Client: Here is the target, a PqqD family protein from Eubacterium: MKIKQGFILRNVAGNNVVVPVGEATIDFNGMMSLNETGAFLFEKMIEGTTKEQLIEQLMSQYEIDADTAKNDVEEFIEKVKKENLFE

And here is the starting nanobody: QVQLVETGGGLVQPGGSLRLSCTASGFTFSDYLMNWVRQAPGKGLEWLSSISGKTGRTTYADSVKGRFTISRDNAKNTLYLQMNSLQPDDTAVYFCARMPFGNILSRMEYWGQGTQVTVSS

Structure prediction before any mutation:
Amino acid sequence: MKIKQGFILRNVAGNNVVVPVGEATIDFNGMMSLNETGAFLFEKMIEGTTKEQLIEQLMSQYEIDADTAKNDVEEFIEKVKKENLFE
Amino acid sequence: QVQLVETGGGLVQPGGSLRLSCTASGFTFSDYLMNWVRQAPGKGLEWLSSISGKTGRTTYADSVKGRFTISRDNAKNTLYLQMNSLQPDDTAVYFCARMPFGNILSRMEYWGQGTQVTVSS
């Protein structure tokens, strides 16, 4: 799972914002906000990752159990997919 | 229905000033973080500044810090951007934007139509 080229993540007054740049603005008009968990996961997806790696990384970062991490990761993946952000 | 309408753009000489306004309707303006962003010709969107509805706390991109001032009047549902020391590379369409918060991912669905700022001799 990897985020399409041309999306950048910025912290804006305590808000995490994803902005399309360059050619990505042609097919995606707008910005997105992410909470802290969403921003953590999105940064990993920018580099390219797997669902299993995301679950492990979320558990390590936040000291949460595997079922909670799996649910959060699956919710996030579905939202990213719904926005057509995956390569 | 949420609406955002930007005004105050125009043609200005280098070193000049403009004040942009954004009138909001259809939502509780004071509850939301409000933003100015811009898009220069052939470039992507650039975030410029944000202002909190509840605390009034502001944040600026490095490219405009010290030259631009964001403010809001919650009683008038209006967001402002005072732009000073304008240069040709400030030429862009300027938008105000409402950001949702708290969710793991939310799309910004509400932008104004934009107002053109052109800095040229």

Where do they meet?

Consultant: The binder's CDR3 runs along a target strand, making backbone hydrogen bonds with target M31, S33 and the adjoining N35. Binder I104 and L105 rest against target helix residues F76 and K79, while binder R107 forms a salt bridge with target E83. Numbering is sequential along each chain.

All structures and outcomes here are computational predictions, not measurements. Each candidate is compared with the parent sequence, the best design so far.

Client: Take L to F at position 33 with F to W at position 101. Both old residues touch target N15, the second only faintly. Is that a predicted gain or loss for binding?

Consultant: Seemingly a large loss, with no reliable pose. Two enlarged side chains may crowd the area around target N15, though either could be responsible.

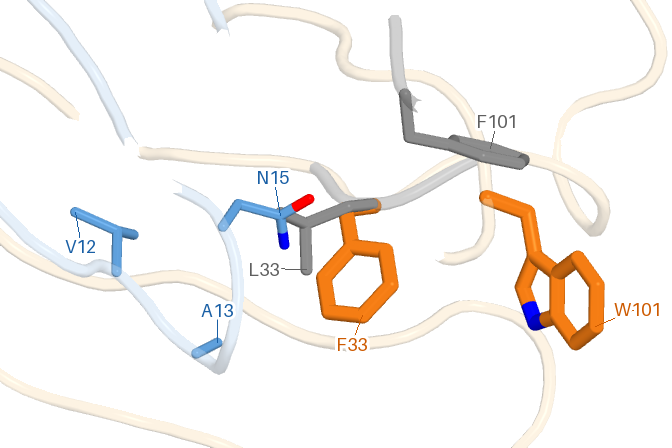
Mutations L to F at position 33 and F to W at position 101 on the parent's pose, with old side chains gray, new ones orange, and target V12, A13 and N15 blue. Only one of the repeated predictions is pictured each time, with dashes for its possible hydrogen bonds; the text follows the consensus of the predictions, so the two can differ.

Client: Binder S106 pairs its backbone with target S33. Is S to T at position 106 likely to make the binder stickier?

Consultant: No, it is predicted to be less sticky. Its placement is uncertain, but threonine's extra methyl may fit poorly where the two backbones meet.

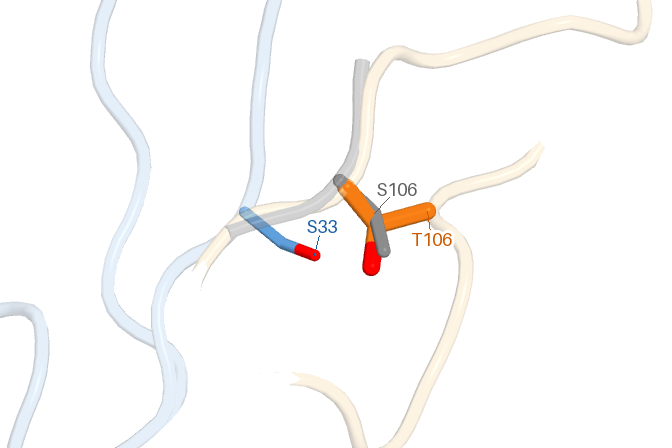
S to T at position 106, beside target S33.

Client: What happens to affinity with G to K at position 102 and L to F at position 105? The glycine backbone bonds to target N35, and the leucine nestles among target M32, L34, F76, K79 and V80.

Consultant: Predicted affinity falls, and no dependable pose emerges. The ring may overfill the leucine's pocket, or lysine may disturb the loop.

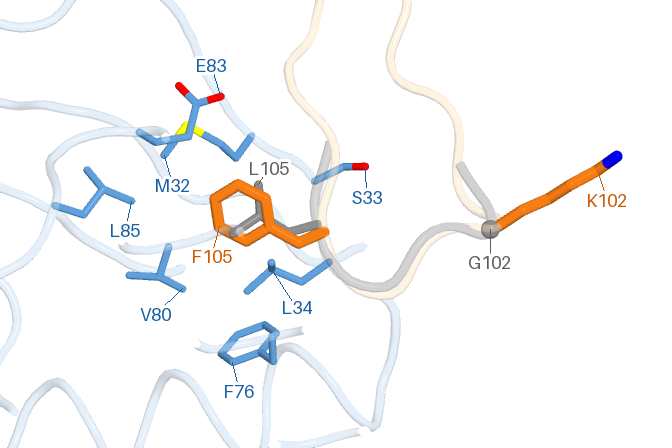
G to K at position 102 and L to F at position 105, with target M32, L34, F76 and V80.

Client: Does S to N at position 106, again opposite target S33, make a weaker or stronger partner?

Consultant: Weaker, the prediction suggests. The geometry is unsettled, but asparagine, like threonine, is larger than serine, so space may be limited.

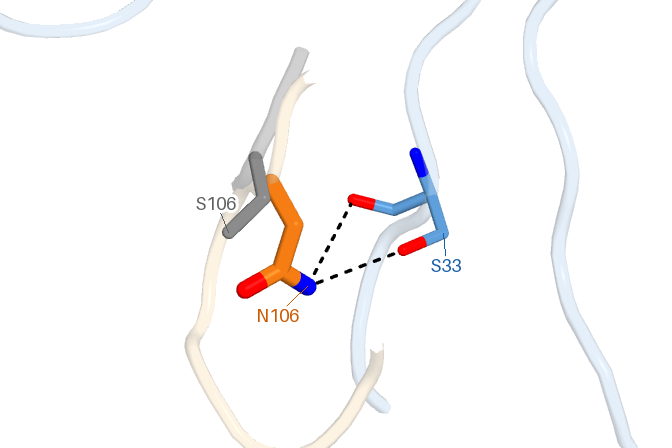
S to N at position 106, beside target S33.

Client: Binder S52 in CDR2 has no steady contact, and the P100 backbone bonds to target S33. If built, would S to N at position 52 with P to D at position 100 outbind the parent sequence?

Consultant: Most likely yes, as modelled, so it becomes the parent sequence. Binder N52 grazes target A13 and N15, and D100 keeps the backbone bond. Binder M99 gains contact with target M31, and I104 with target E75. Longer reach in CDR2 or a less constrained CDR3 could explain it.

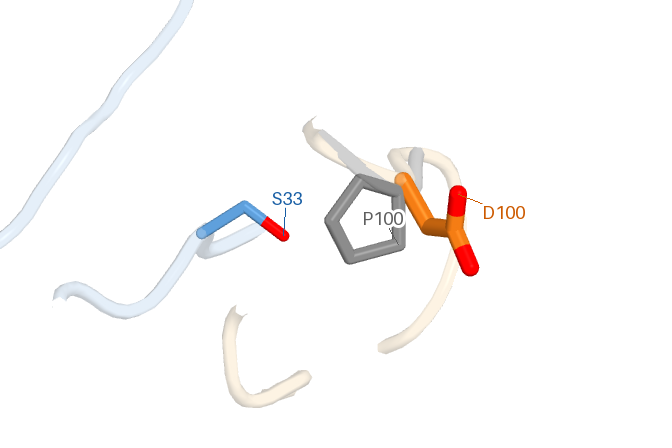
P to D at position 100, beside target S33.

Client: In your view, is G to S at position 102, whose backbone bonds to target N35, a gain or a loss?

Consultant: A predicted gain, and it is carried forward. The serine only brushes target N35, and binder W47 leaves target V12, but binder N52 gains a hydrogen bond to target N15, and S106 a backbone bond to target S33. The benefit may be indirect, with serine restraining a flexible loop.

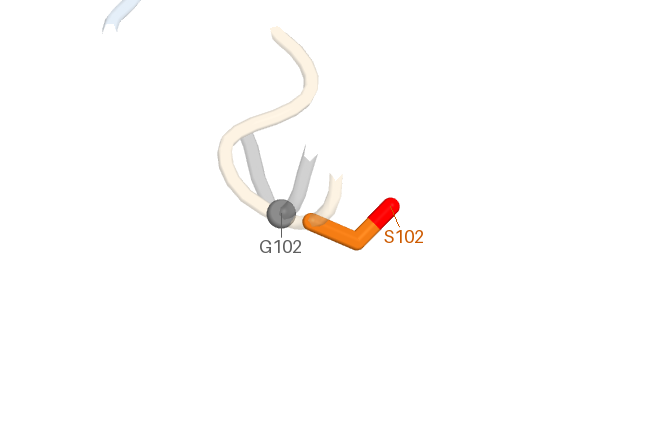
G to S at position 102, with no target residue close enough to draw.

Client: Binder I104 now lies against target T37, G38, D72, E75 and F76. Is I to T at position 104 likely to be stickier?

Consultant: No, it is expected to be far less sticky. The pose shifts, threonine scarcely reaches target K79, and binder N52 loses its bond to target N15. This helical patch probably needs isoleucine's larger nonpolar surface.

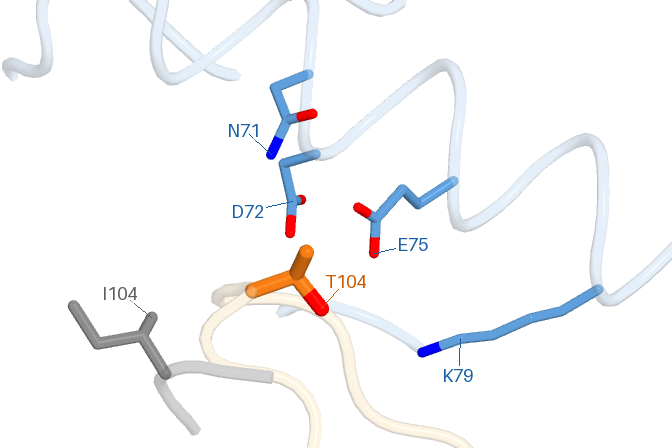
I to T at position 104, with the old binder laid onto the new pose near target D72, E75 and K79.

Client: What happens to affinity if I to T at position 104 comes with S to G at position 102, removing the serine that skims target N35?

Consultant: Computed affinity falls sharply, with no trustworthy pose. Restoring glycine's flexibility apparently cannot make up for the missing isoleucine.

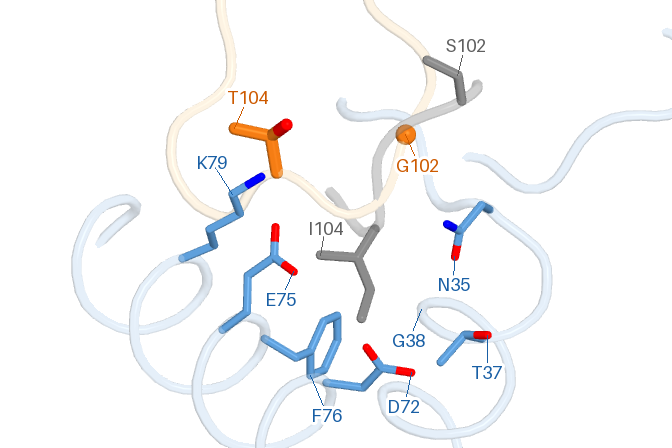
S to G at position 102 and I to T at position 104 on the parent's pose, with target N35, T37 and F76.

Client: Binder F101 covers target N15, V17 and S33. Is the candidate with F to G at position 101 weaker or stronger?

Consultant: Much weaker, by prediction, and it cannot be placed reliably. Glycine removes the side chain lying across those strands and probably loosens the loop too.

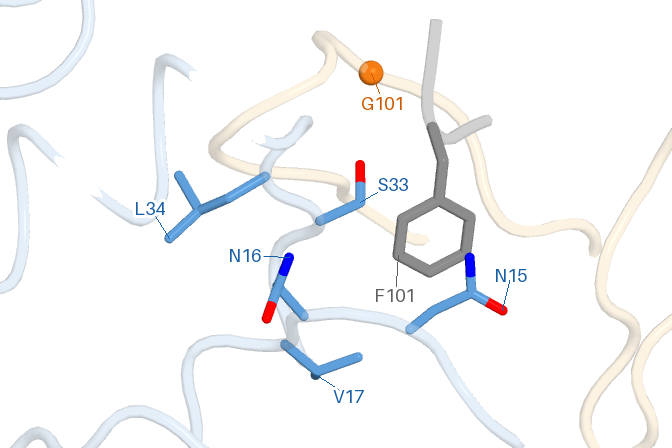
F to G at position 101 on the parent's pose, with target N15, V17 and S33.

Client: Binder N52 hydrogen-bonds to target N15 and the A13 backbone, while binder N103 pairs backbones with target N35. Would N to L at position 52 with N to Q at position 103 beat the parent sequence?

Consultant: Probably not; it is predicted to fall far short. Glutamine keeps the backbone pairing, but leucine merely leans on target A13, which binder R57 no longer contacts. Leucine's side chain cannot hydrogen-bond, making it the likelier cause, though neither mutation is isolated.

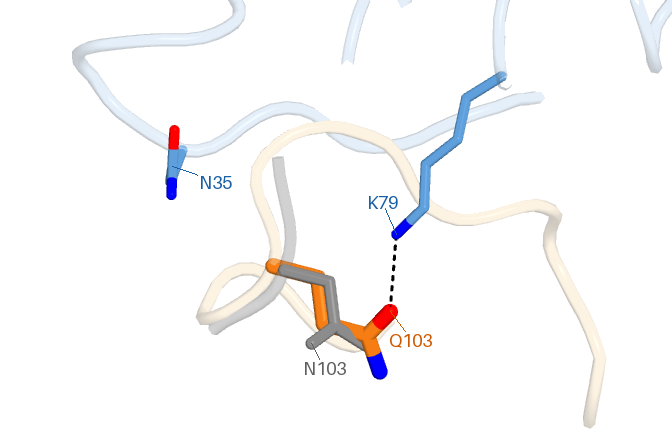
N to Q at position 103, with target N35 and K79.

Client: Binder L105 sits against target L34, F76 and K79, and Y110 grazes target G30. Is L to V at position 105 with Y to R at position 110 a gain or a loss?

Consultant: A large predicted loss. Valine contacts the same residues plus target M32, arginine finds no steady partner, and binder N52 loses its bond to target N15. The shorter valine may fill the pocket less snugly, but the contacts don't clearly explain so large a drop.

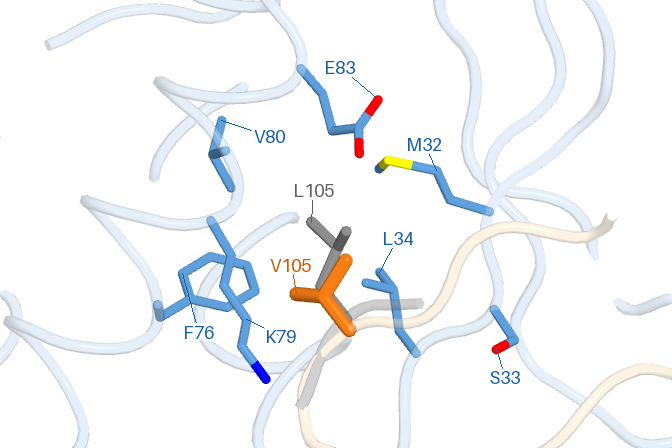
L to V at position 105, among target M32, L34, F76 and K79.

Client: Binder T59 bonds to the target A13 backbone, and M99 spans target V17, M31, M32 and S33. Is T to W at position 59 with M to Q at position 99 likely to be stickier?

Consultant: No, far less sticky as computed, with no clear pose. Tryptophan replaces a small hydrogen-bonding group with bulk, and glutamine puts an amide on a largely nonpolar patch. Either could hurt.

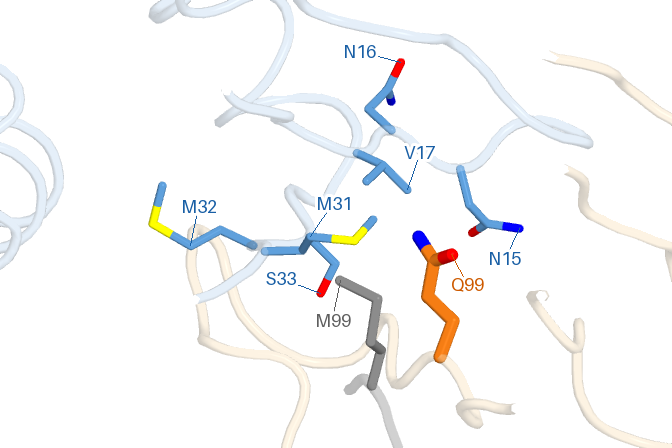
M to Q at position 99, with target V17, M31, M32 and S33.

Client: What happens to affinity with S to R at position 50 and N to S at position 52? Binder S50 lightly touches target V12 and A13, and N52 bonds to target A13 and N15.

Consultant: Modelled affinity drops steeply, and the arrangement is uncertain. Arginine may not fit there, and serine may be too short to make asparagine's bonds.

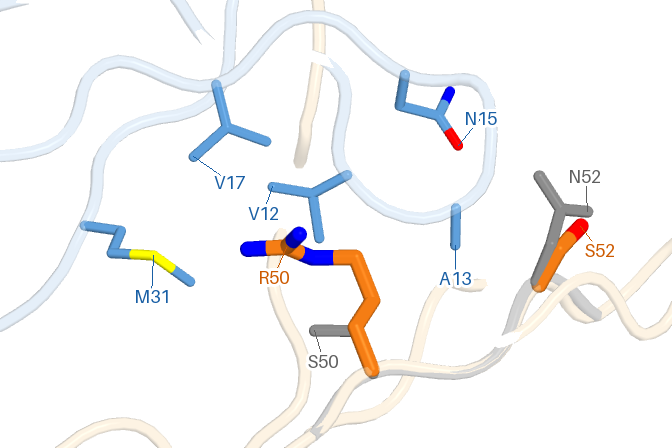
S to R at position 50 and N to S at position 52 on the parent's pose, with target V12, A13 and N15.

Client: Does F to L at position 101 with N to L at position 103 make a weaker or stronger partner? The ring rests on target N15, V17 and S33, and the asparagine pairs backbones with target N35.

Consultant: Stronger, the prediction suggests, and this becomes the parent sequence. Binder L101 still contacts target N15, and L103 keeps the pairing. Yet binder L33 leaves target N15, M99 leaves target V17, and N52 loses its bond to target A13. The contacts don't explain the improvement.

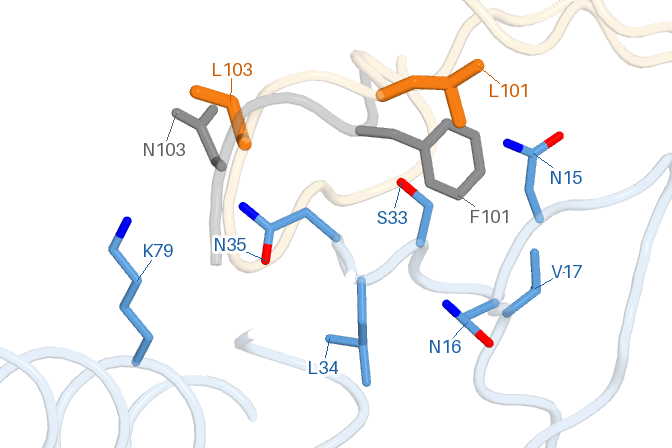
F to L at position 101 and N to L at position 103, with target N15, V17, S33 and N35.

Client: If built, would S to D at position 106, where the backbone pairs with target S33, beat this parent sequence?

Consultant: Probably not; predicted binding falls far short, without a credible pose. A larger, charged group is probably costly to bury between the chains.

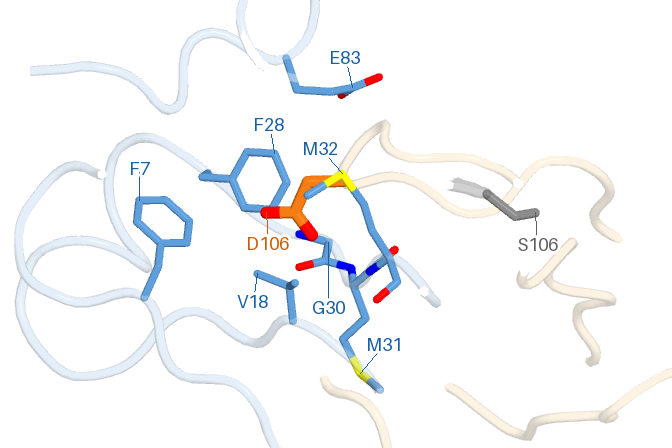
S to D at position 106 on the parent's pose, with target F28, M31, M32 and E83.

Client: And S to Q at position 106, at that same pairing: gain or loss?

Consultant: A large loss, as modelled. The pairing survives, binder W47 gains contact with target V12, and D100 a backbone bond to target S33, so the contacts don't account for it. Still, every larger replacement tried for this serine fares worse.

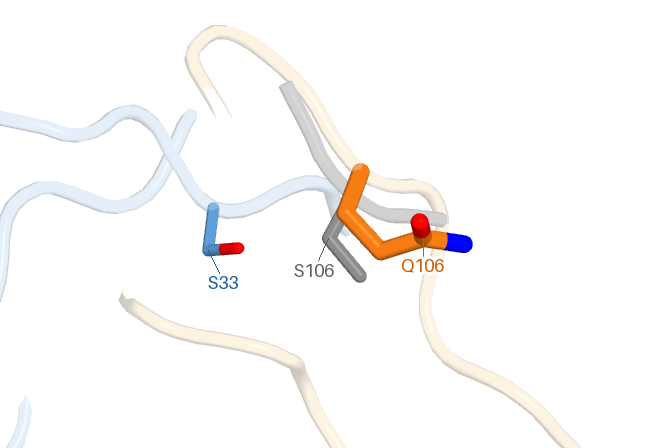
S to Q at position 106, beside target S33.

Client: Binder M99 now lies over target M31, M32 and S33. Is M to S at position 99 likely to be stickier?

Consultant: No, it is predicted to be much less sticky. Serine just grazes target S33, binder T59 loses its bond to target A13, and L101 leaves target N15. New contacts from binder L33, V37 and W47 apparently cannot replace methionine's long nonpolar chain.

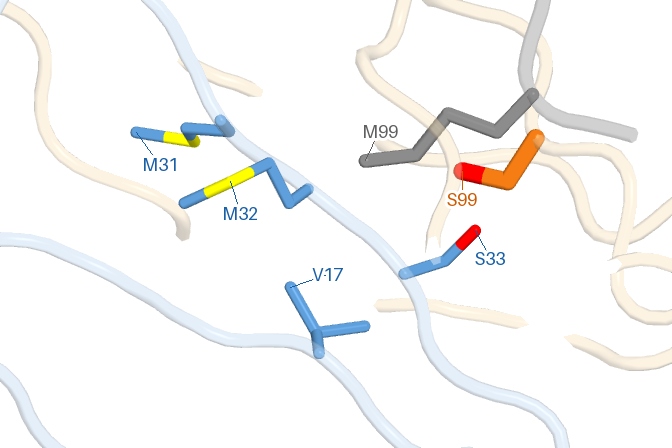
M to S at position 99, with target V17, M31, M32 and S33.

Client: What happens to affinity with L to N at position 101 and L to H at position 103? The first leucine touches target N15, and the second pairs backbones with target N35.

Consultant: Expected affinity falls. Both contacts persist, and binder N101 and N52 add hydrogen bonds to target N15 and A13 respectively, though I104 stops resting on target N35. The new bonds may not repay the cost of stripping water from polar groups.

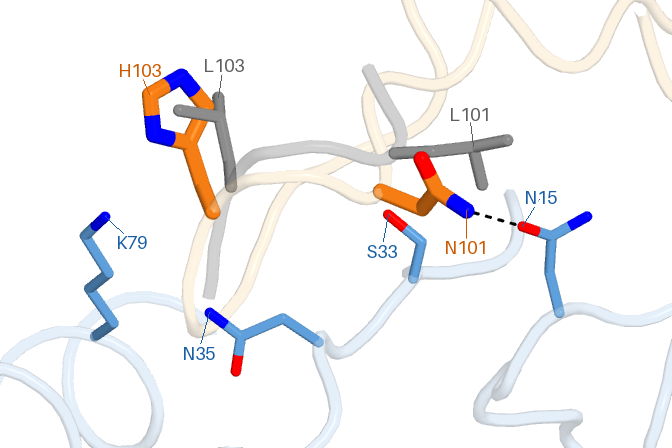
L to N at position 101 and L to H at position 103, with target N15, S33, N35 and K79.

Client: Binder D100 brushes target S33, and R107 forms the salt bridge with target E83. Is D to K at position 100 with R to Q at position 107 weaker or stronger?

Consultant: Far weaker, by prediction, with no settled pose. Neutral glutamine cannot form the salt bridge, although the charge reversal at position 100 may also matter.

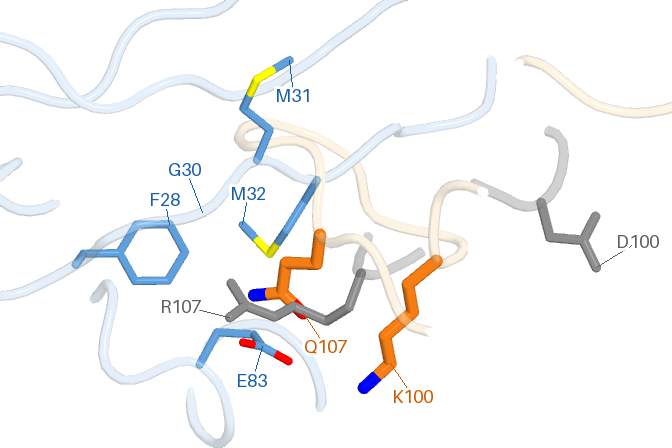
D to K at position 100 and R to Q at position 107 on the parent's pose, with target F28, M31 and E83.

Client: Which design ranks highest overall?

Consultant: The one carrying N52, D100, L101, S102 and L103: QVQLVETGGGLVQPGGSLRLSCTASGFTFSDYLMNWVRQAPGKGLEWLSSINGKTGRTTYADSVKGRFTISRDNAKNTLYLQMNSLQPDDTAVYFCARMDLSLILSRMEYWGQGTQVTVSS

It is predicted to bind far better than the start, with moderate confidence in its interface.

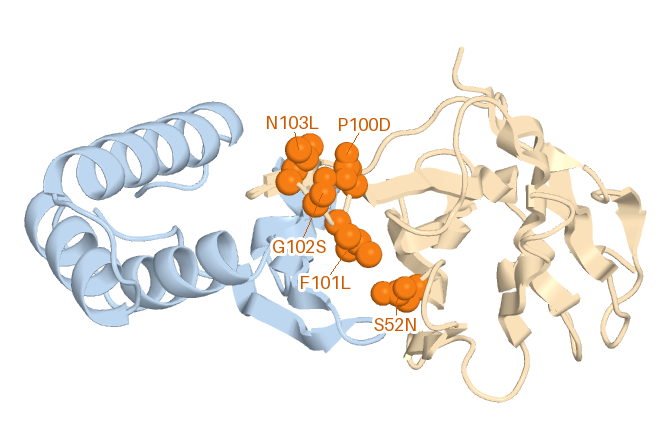
The whole final complex, with the target pale blue, the binder pale orange, and side chains that differ from the start as orange spheres.

Client: So what does this target want from a binder?

Consultant: The predictions favor a CDR3 whose backbone pairs with target M31, S33 and N35, supported by nonpolar side chains: binder M99 on the strand, I104 on the helices and probably L105 between them. They favor serine at binder positions 102 and 106, and leucines at 101 and 103 as a pair. Binder N52 and T59 supply hydrogen bonds to target N15 and A13, and R107 a positive charge for target E83, although that evidence comes from paired mutations.

They argue against larger residues at binder position 106, small polar ones at 99 or 104, and glycine at 101.